Side-chain swaps in a minibinder against a bacterial DUF3764 protein

A phenylalanine stood in the middle of the binding site on this target, a bacterial DUF3764 domain-containing protein. Its ring belonged to a hydrophobic patch formed by helices, with several acidic side chains around the edge. The binder was a 70-residue miniprotein that faced the patch with its second and third helices.

Target sequence: METHVLTFTITKSFSDWAKVYDESLPFQKTLGITSLFRGVSKDDPSKVCAVMQAMPGVLEQFIADNTDMIASSGHVLESTLTQVFIDS

Starting binder: SEELSEEEALEILRELYRRLSPEYKSERSFVKLAYRIIKEAFERGDEEMIRESHEIVRRLRAKIEELLAQ

Co-folded model of the target and the binder:
């Protein structure tokens, strides 16, 4: 089980981005992805943090398979920074 | 107790996709994702995944029908 901490830039409001993100959560859960957190930077309203858990490779595959949906949320894919943590 | 067969769920999704004009990019993407999840769930024979996928289809249909009624 891996915990992924993602930060990225959005081109829409946080409210608009979060609507798409939240709509995707039942789909993500069915694929074995759990959402732990989503929020916007206090200092930069265009910067978002999302924290998710999945088995190795699962989140990467979801992102690779769903770039159109993710881009439609305003998520700037090339801005994505990811840190991966394990509970060993 | 089967709520939808695979064929029934996929037909619902194809109909939703046809009704969504191209500017509804987010909604069209969710319909395509649901289609893939349904096919995967039935291919695996995973009862929990099938139930979750049917819930996904039901919620997505309700949302899109509300959207198109505006």
């Amino acid at each position: 089980m891996e915990t992924h901490v993602l930060t990225f830039t959005i081109t829409k409001s946080f409210s608009d981005w979060a609507k798409v993100y939240d709509e995707s959560l039942p789909f993500q859960k069915t694929l074995g992805i759990t959402s732990l957190f989503r929020g916007v930077s206090k200092d930069d309203p265009s910067k978002v943090c999302a924290v998710m858990q999945a088995m190795p490779g699962v989140l990467e595959q979801f992102i690779a398979d769903n770039t159109d949906m993710i881009a439609s949320s305003g998520h700037v894919l090339e801005s994505t920074l990811t840190q991966v943590f394990i509970d060993s | 107790s089967e709520e939808l067969s695979e064929e029934e769920a996929l037909e619902i999704l194809r109909e939703l996709y046809r009704r969504l004009s191209p500017e509804y990019k987010s909604e069209r993407s969710f319909v395509k994702l649901a289609y893939r999840i349904i096919k995967e769930a039935f291919e695996r024979g995973d009862e929990e995944m099938i139930r979750e996928s049917h819930e996904i289809v039901r919620r997505l249909r309700a949302k899109i029908e509300e959207l198109l009624a505006q």

All the complexes were predicted, and effects on binding were read from how their interfaces scored, with nothing measured. Each candidate carried one swap in the binder and was compared with the reference, meaning the best design up to that point.

The first candidate was L33F. Binder L33, on helix 2, rested against that central phenylalanine, target F27, and against target F62. The candidate scored far below the starting design. It could not be placed reliably on the target, so its new contacts were unknown. An extra ring among aromatic residues can look attractive, but the space that held leucine may have been the wrong shape for something larger and flatter.

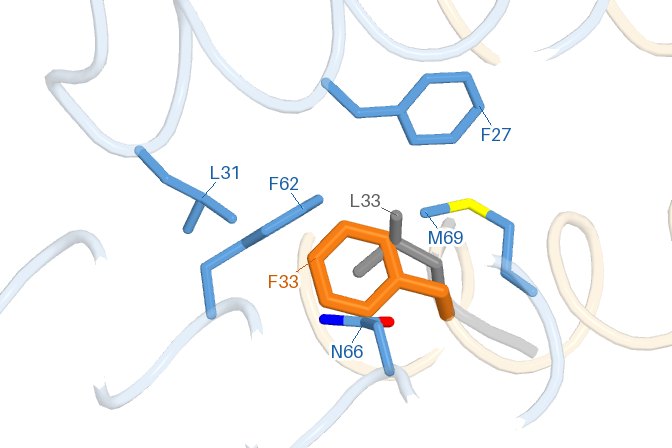
L33F laid onto the reference pose near target F27, F62 and M69, with the old side chain gray, the new one orange and target residues blue. In every panel, a dashed line is a polar contact in that particular model; the discussion ignores those that don't recur across predictions.

L33I put an isomer of leucine in the same spot beside target F27 and F62. This was predicted to impair binding severely, and again no trustworthy complex emerged. Isoleucine matches leucine in size but branches closer to the backbone, which suggested that shape mattered here as well as hydrophobicity.

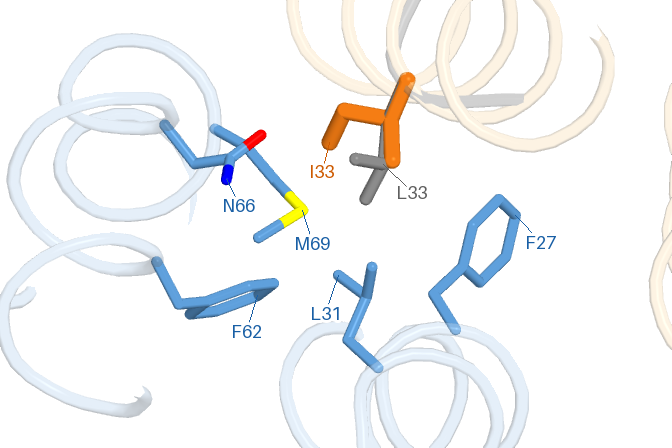
L33I overlaid on the reference pose, with target F27, L31 and F62.

On helix 3, K63Y replaced a lysine that lay along target E23 and formed a salt bridge with it. The modelled interface deteriorated sharply, leaving the binder's position uncertain. Tyrosine has no positive charge to offer a glutamate, so loss of the ion pair was a likely cause.

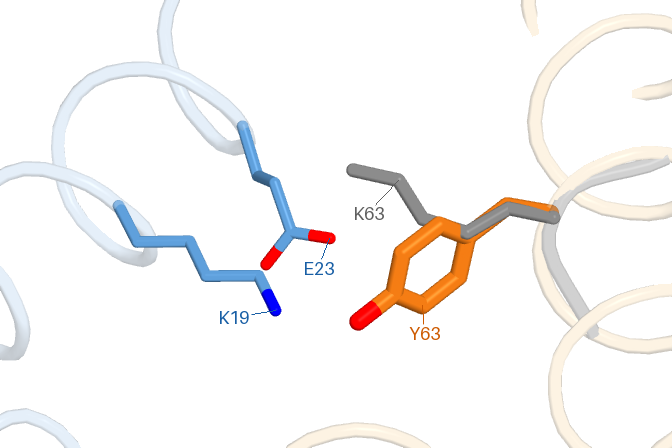
K63Y superimposed on the reference pose beside target K19 and E23.

I56L changed a helix 3 residue that touched target P26, F27 and T30. The swap was expected to hurt a great deal. No dependable contacts could be read for the leucine, but moving the branch outward by one carbon may have spoiled a close fit against the target helix.

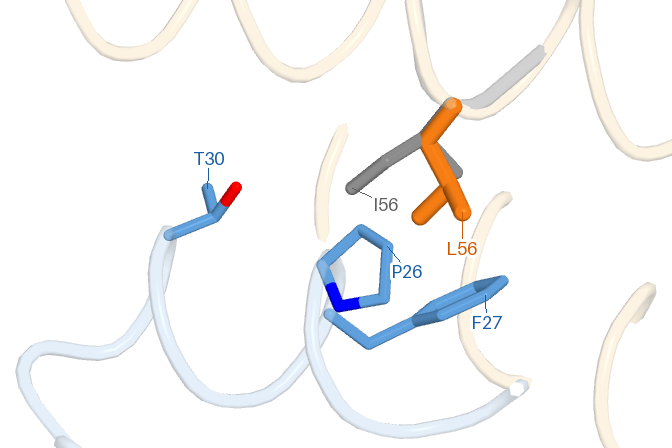
I56L placed on the reference pose, facing target P26, F27 and T30.

One turn away, binder E52 made a salt bridge with target K29 and leaned on target T30, and E52L made it nonpolar. This candidate scored well below the reference and had no convincing bound arrangement. Leucine could not have kept the charge pair, and it may also have been poorly suited to the polar edge of the site.

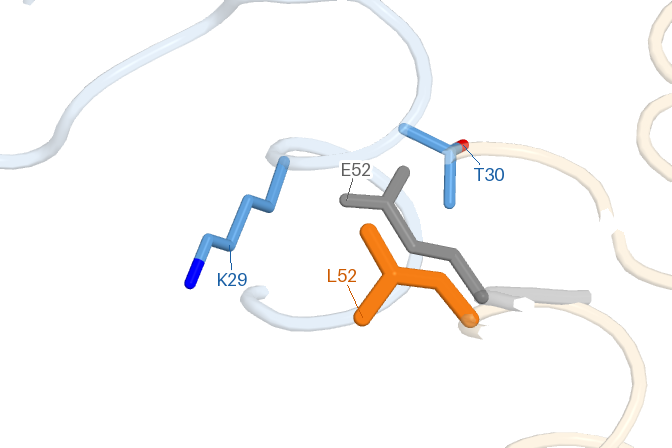
E52L with target K29 and T30.

R36P put proline into helix 2, where the arginine had donated a hydrogen bond to the backbone of target D65. Binding was predicted to diminish greatly, and the placement became unreliable. The missing donor was one plausible reason. Proline also lacks the amide hydrogen that a helix uses, so it may have disturbed the binder's own structure.

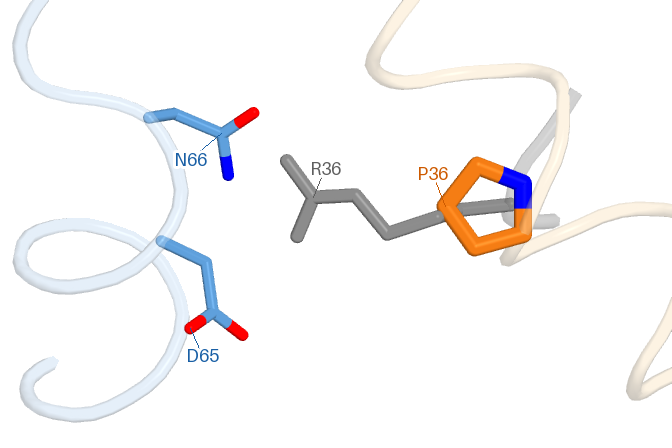
R36P laid over the reference pose near target D65 and N66.

R59L altered a helix 3 arginine that only grazed target P26. The modelled interface deteriorated badly, with no clear position for the binder. So slight a contact did not explain so large an effect.

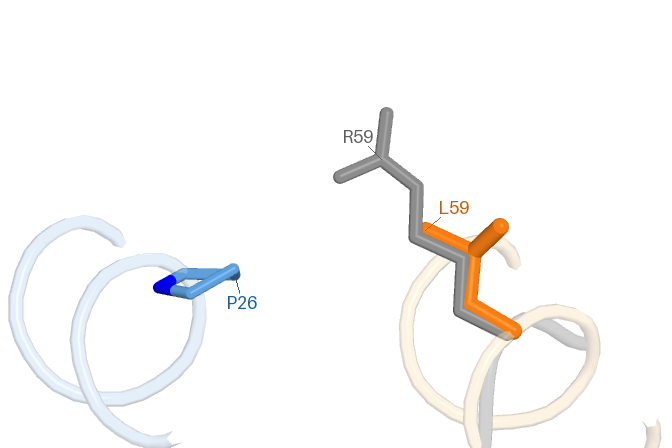
R59L overlaid on the reference pose next to target P26.

R36E reversed the charge of the binder arginine that reached the backbone of target D65. It was predicted to impair binding heavily, and the complex was too uncertain to inspect. Glutamate, like proline, could not supply arginine's hydrogen bond, which offered a common explanation for both swaps. Repulsion from the acidic D65 may have added to the cost.

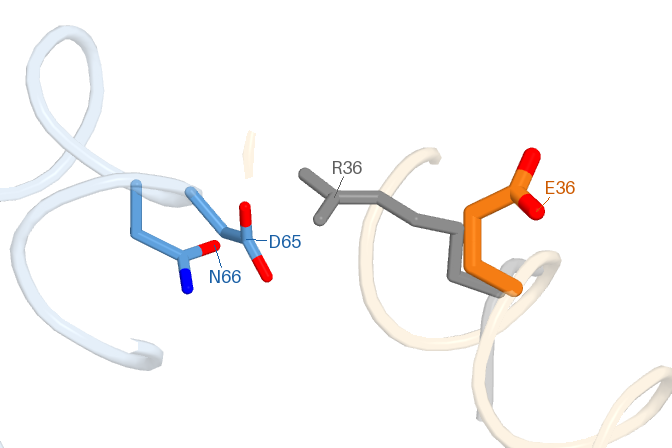
R36E on the reference pose, with target D65 and N66.

S29V enlarged a small helix 2 residue that sat against target M69. The candidate scored far below the reference. Its contacts could not be established, though valine's branched side chain may have crowded a spot where the two proteins approached closely.

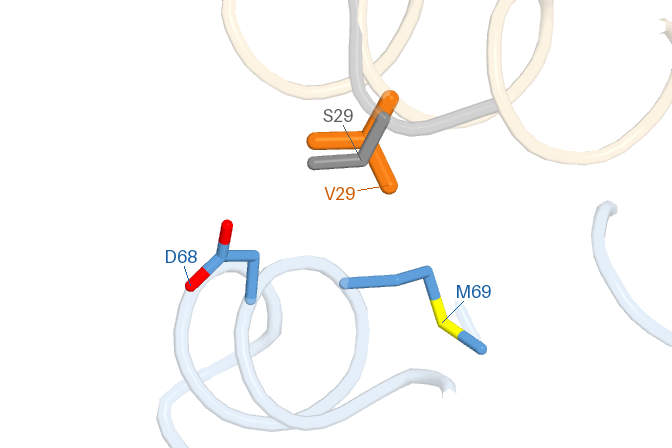
S29V beside target D68 and M69.

E43R reversed a charge toward the end of helix 2, where the glutamate had no consistent contact with the target. The swap was predicted to improve binding, and this candidate became the reference. The arginine made no lasting contact either, and binder I56 lost its contact with target P26, so the contacts did not account for the gain. One possibility was that a more positive binder suited a target with a net negative charge.

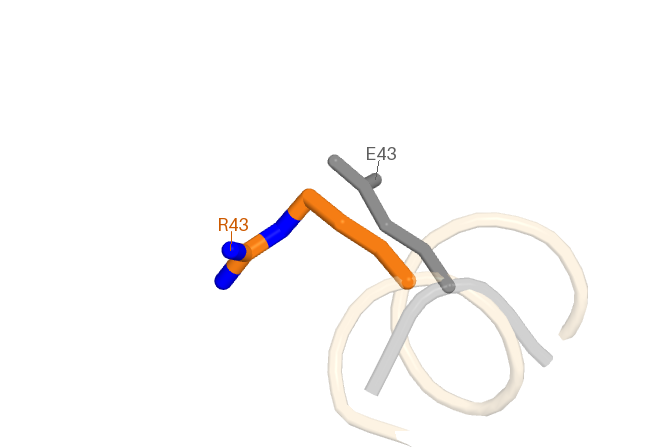
E43R on the binder, with no target residue near enough to be drawn.

With R43 carried forward, L33V shortened the binder leucine, which in this reference touched target M69 as well as F27 and F62. It was expected to hurt binding severely and gave no credible complex. Valine branches early, as isoleucine does, and probably also fell short of the surface that leucine reached.

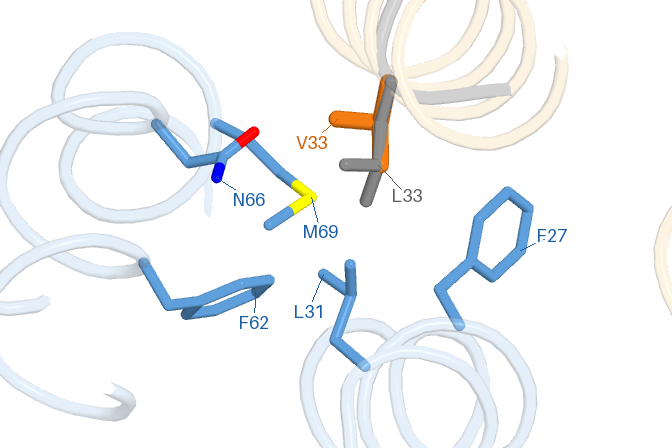
L33V superimposed on the reference pose among target F27, F62 and M69.

K32Y replaced a helix 2 lysine that just brushed target D68. Predicted binding diminished steeply, and the tyrosine's contacts could not be assigned. The lysine may have offered a loose attraction to that acidic edge, although its slight contact was thin evidence for any explanation.

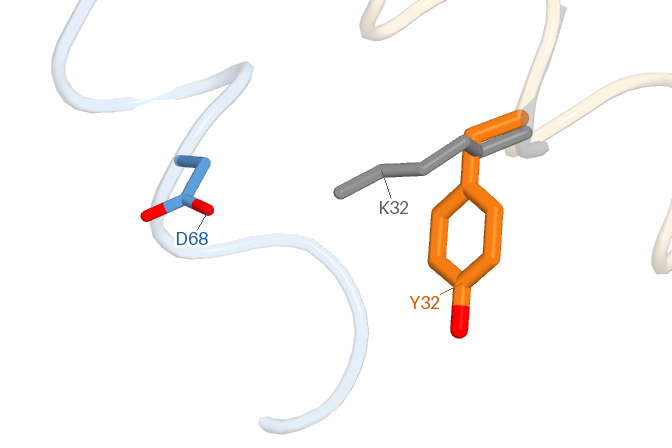
K32Y next to target D68.

L33P introduced proline at the binder position facing target F27, F62 and M69. The modelled interface deteriorated drastically, to the point that no binding mode could be trusted. As with the other replacements here, leucine's particular fit was presumably lost, this time with the added risk of a distorted helix.

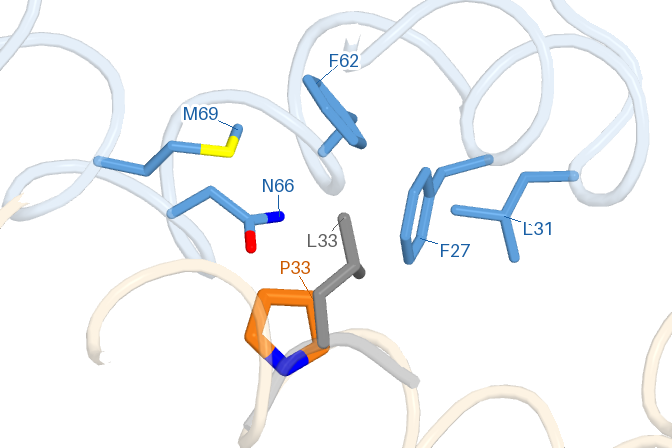
L33P laid onto the reference pose, with target F27, F62 and M69.

Binder I37, one turn further along helix 2, nestled against target F27 and L31, and I37E made it acidic. That was predicted to impair binding greatly. The resulting pose was unreliable, but burying a carboxylate against nonpolar side chains would have stripped away its water without providing a partner.

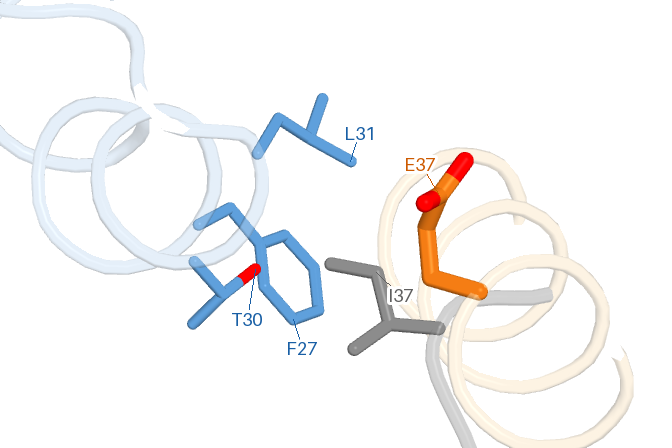
I37E facing target F27, T30 and L31.

L33F was then tried in the R43 background, again replacing the leucine that met target F27, F62 and M69. It scored far below the reference and once more lacked a well-defined complex. The distant charge change had apparently done nothing to accommodate a ring here.

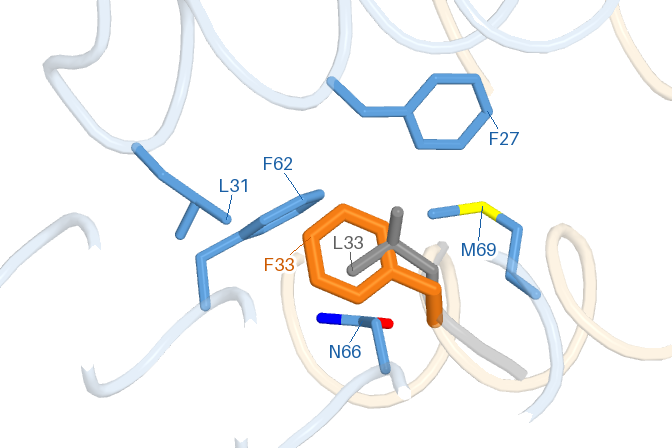
L33F overlaid on the pose of the R43 reference, near target F27, F62 and M69.

E40K reversed the charge of a helix 2 glutamate that had no regular partner on the target. It was predicted to boost binding and joined R43 in the new reference. The lysine made only glancing contact with target L31, which seemed too little to explain the result. A better overall charge match with the acidic target was again a reasonable guess.

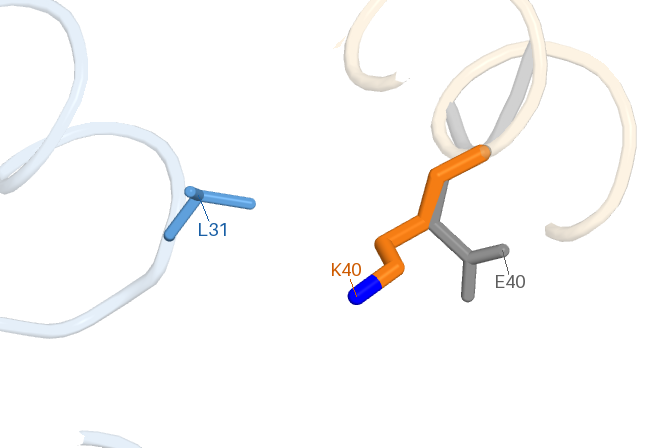
E40K with target L31.

S26I changed a serine near the start of helix 2 that lightly touched target V20 and S72. The modelled interface improved, and the swap was kept alongside K40 and R43. Isoleucine made fuller contact with both target residues, while elsewhere binder E52 regained a contact with target T30 that had lapsed since the start. The larger nonpolar side chain probably filled space that serine had left open, extending the buried surface.

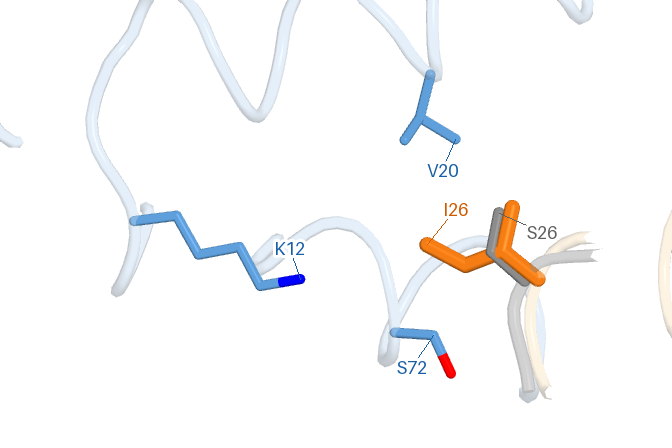
S26I near target K12, V20 and S72.

F30N replaced the helix 2 ring that spread across target V20, E23, S24, F27 and M69. The swap was expected to hurt badly, and the binder could no longer be positioned with any certainty. A small polar amide was unlikely to cover the broad, largely nonpolar surface under the phenylalanine.

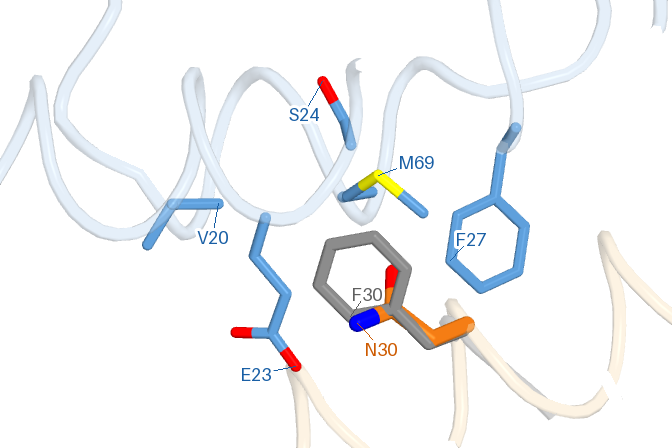
F30N placed on the reference pose among target V20, E23, S24, F27 and M69.

I26M exchanged the binder isoleucine lying against target V20 and S72 for a longer, unbranched side chain. This candidate scored below the reference, so I26 stayed. Methionine reached the same target residues, and the contacts alone did not separate the two. Isoleucine may have offered more nonpolar bulk than serine while having less flexibility to give up than methionine.

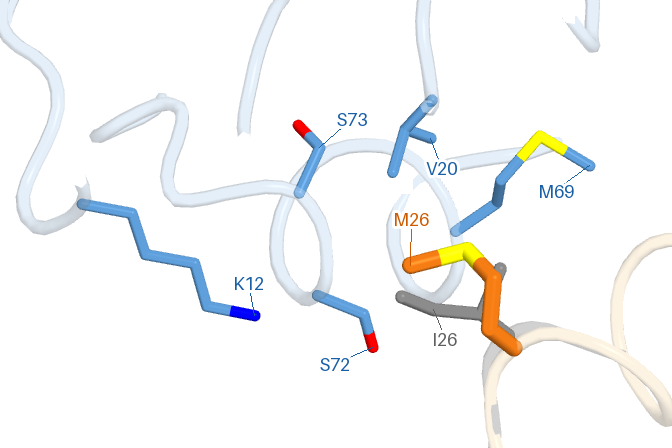
I26M with target V20, M69 and S72.

The best design overall was the candidate combining S26I, E40K and E43R. It scored far above the starting binder, and its interface was predicted with confidence.

Final binder: SEELSEEEALEILRELYRRLSPEYKIERSFVKLAYRIIKKAFRRGDEEMIRESHEIVRRLRAKIEELLAQ

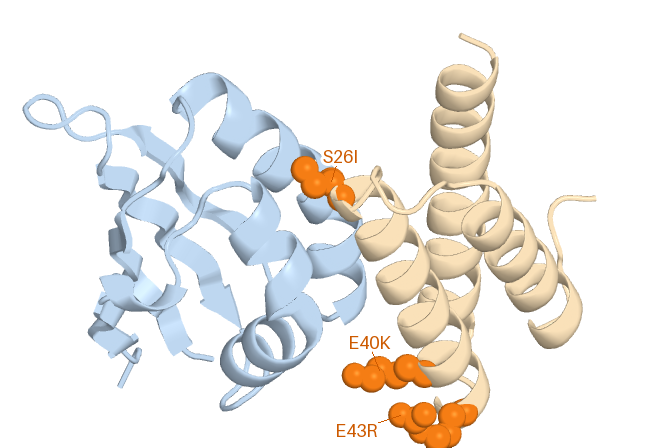
The whole final complex, with the target pale blue, the binder pale orange and the side chains from S26I, E40K and E43R as orange spheres.

Taken together, the predictions favored a closely fitted hydrophobic core around target F27, supplied by binder F30, L33 and I37 on helix 2 and I56 on helix 3. They preferred a broad aromatic ring at 30, leucine specifically at 33, a nonpolar side chain at 37 and isoleucine over leucine at 56. Beside that core they favored a small serine at 29 against target M69, and isoleucine over serine or methionine at 26 against target V20 and S72. Binder M49 also touched target T30 but was never varied.

Around the rim, the predictions favored binder R36, which in the final model hydrogen bonded to target N66 and the backbone of D65, and binder K63, paired with target E23. They also favored keeping binder K32, E52 and R59, for less clear reasons, since even the salt bridge from E52 to target K29 was absent from the final model. Positive residues were preferred to glutamate at binder positions 40 and 43 despite little or no direct contact. The changes to avoid, on this computed evidence, were polar or reshaped side chains in the core, proline within helix 2, and hydrophobic, aromatic or oppositely charged replacements for the charged residues that met the edge of the site.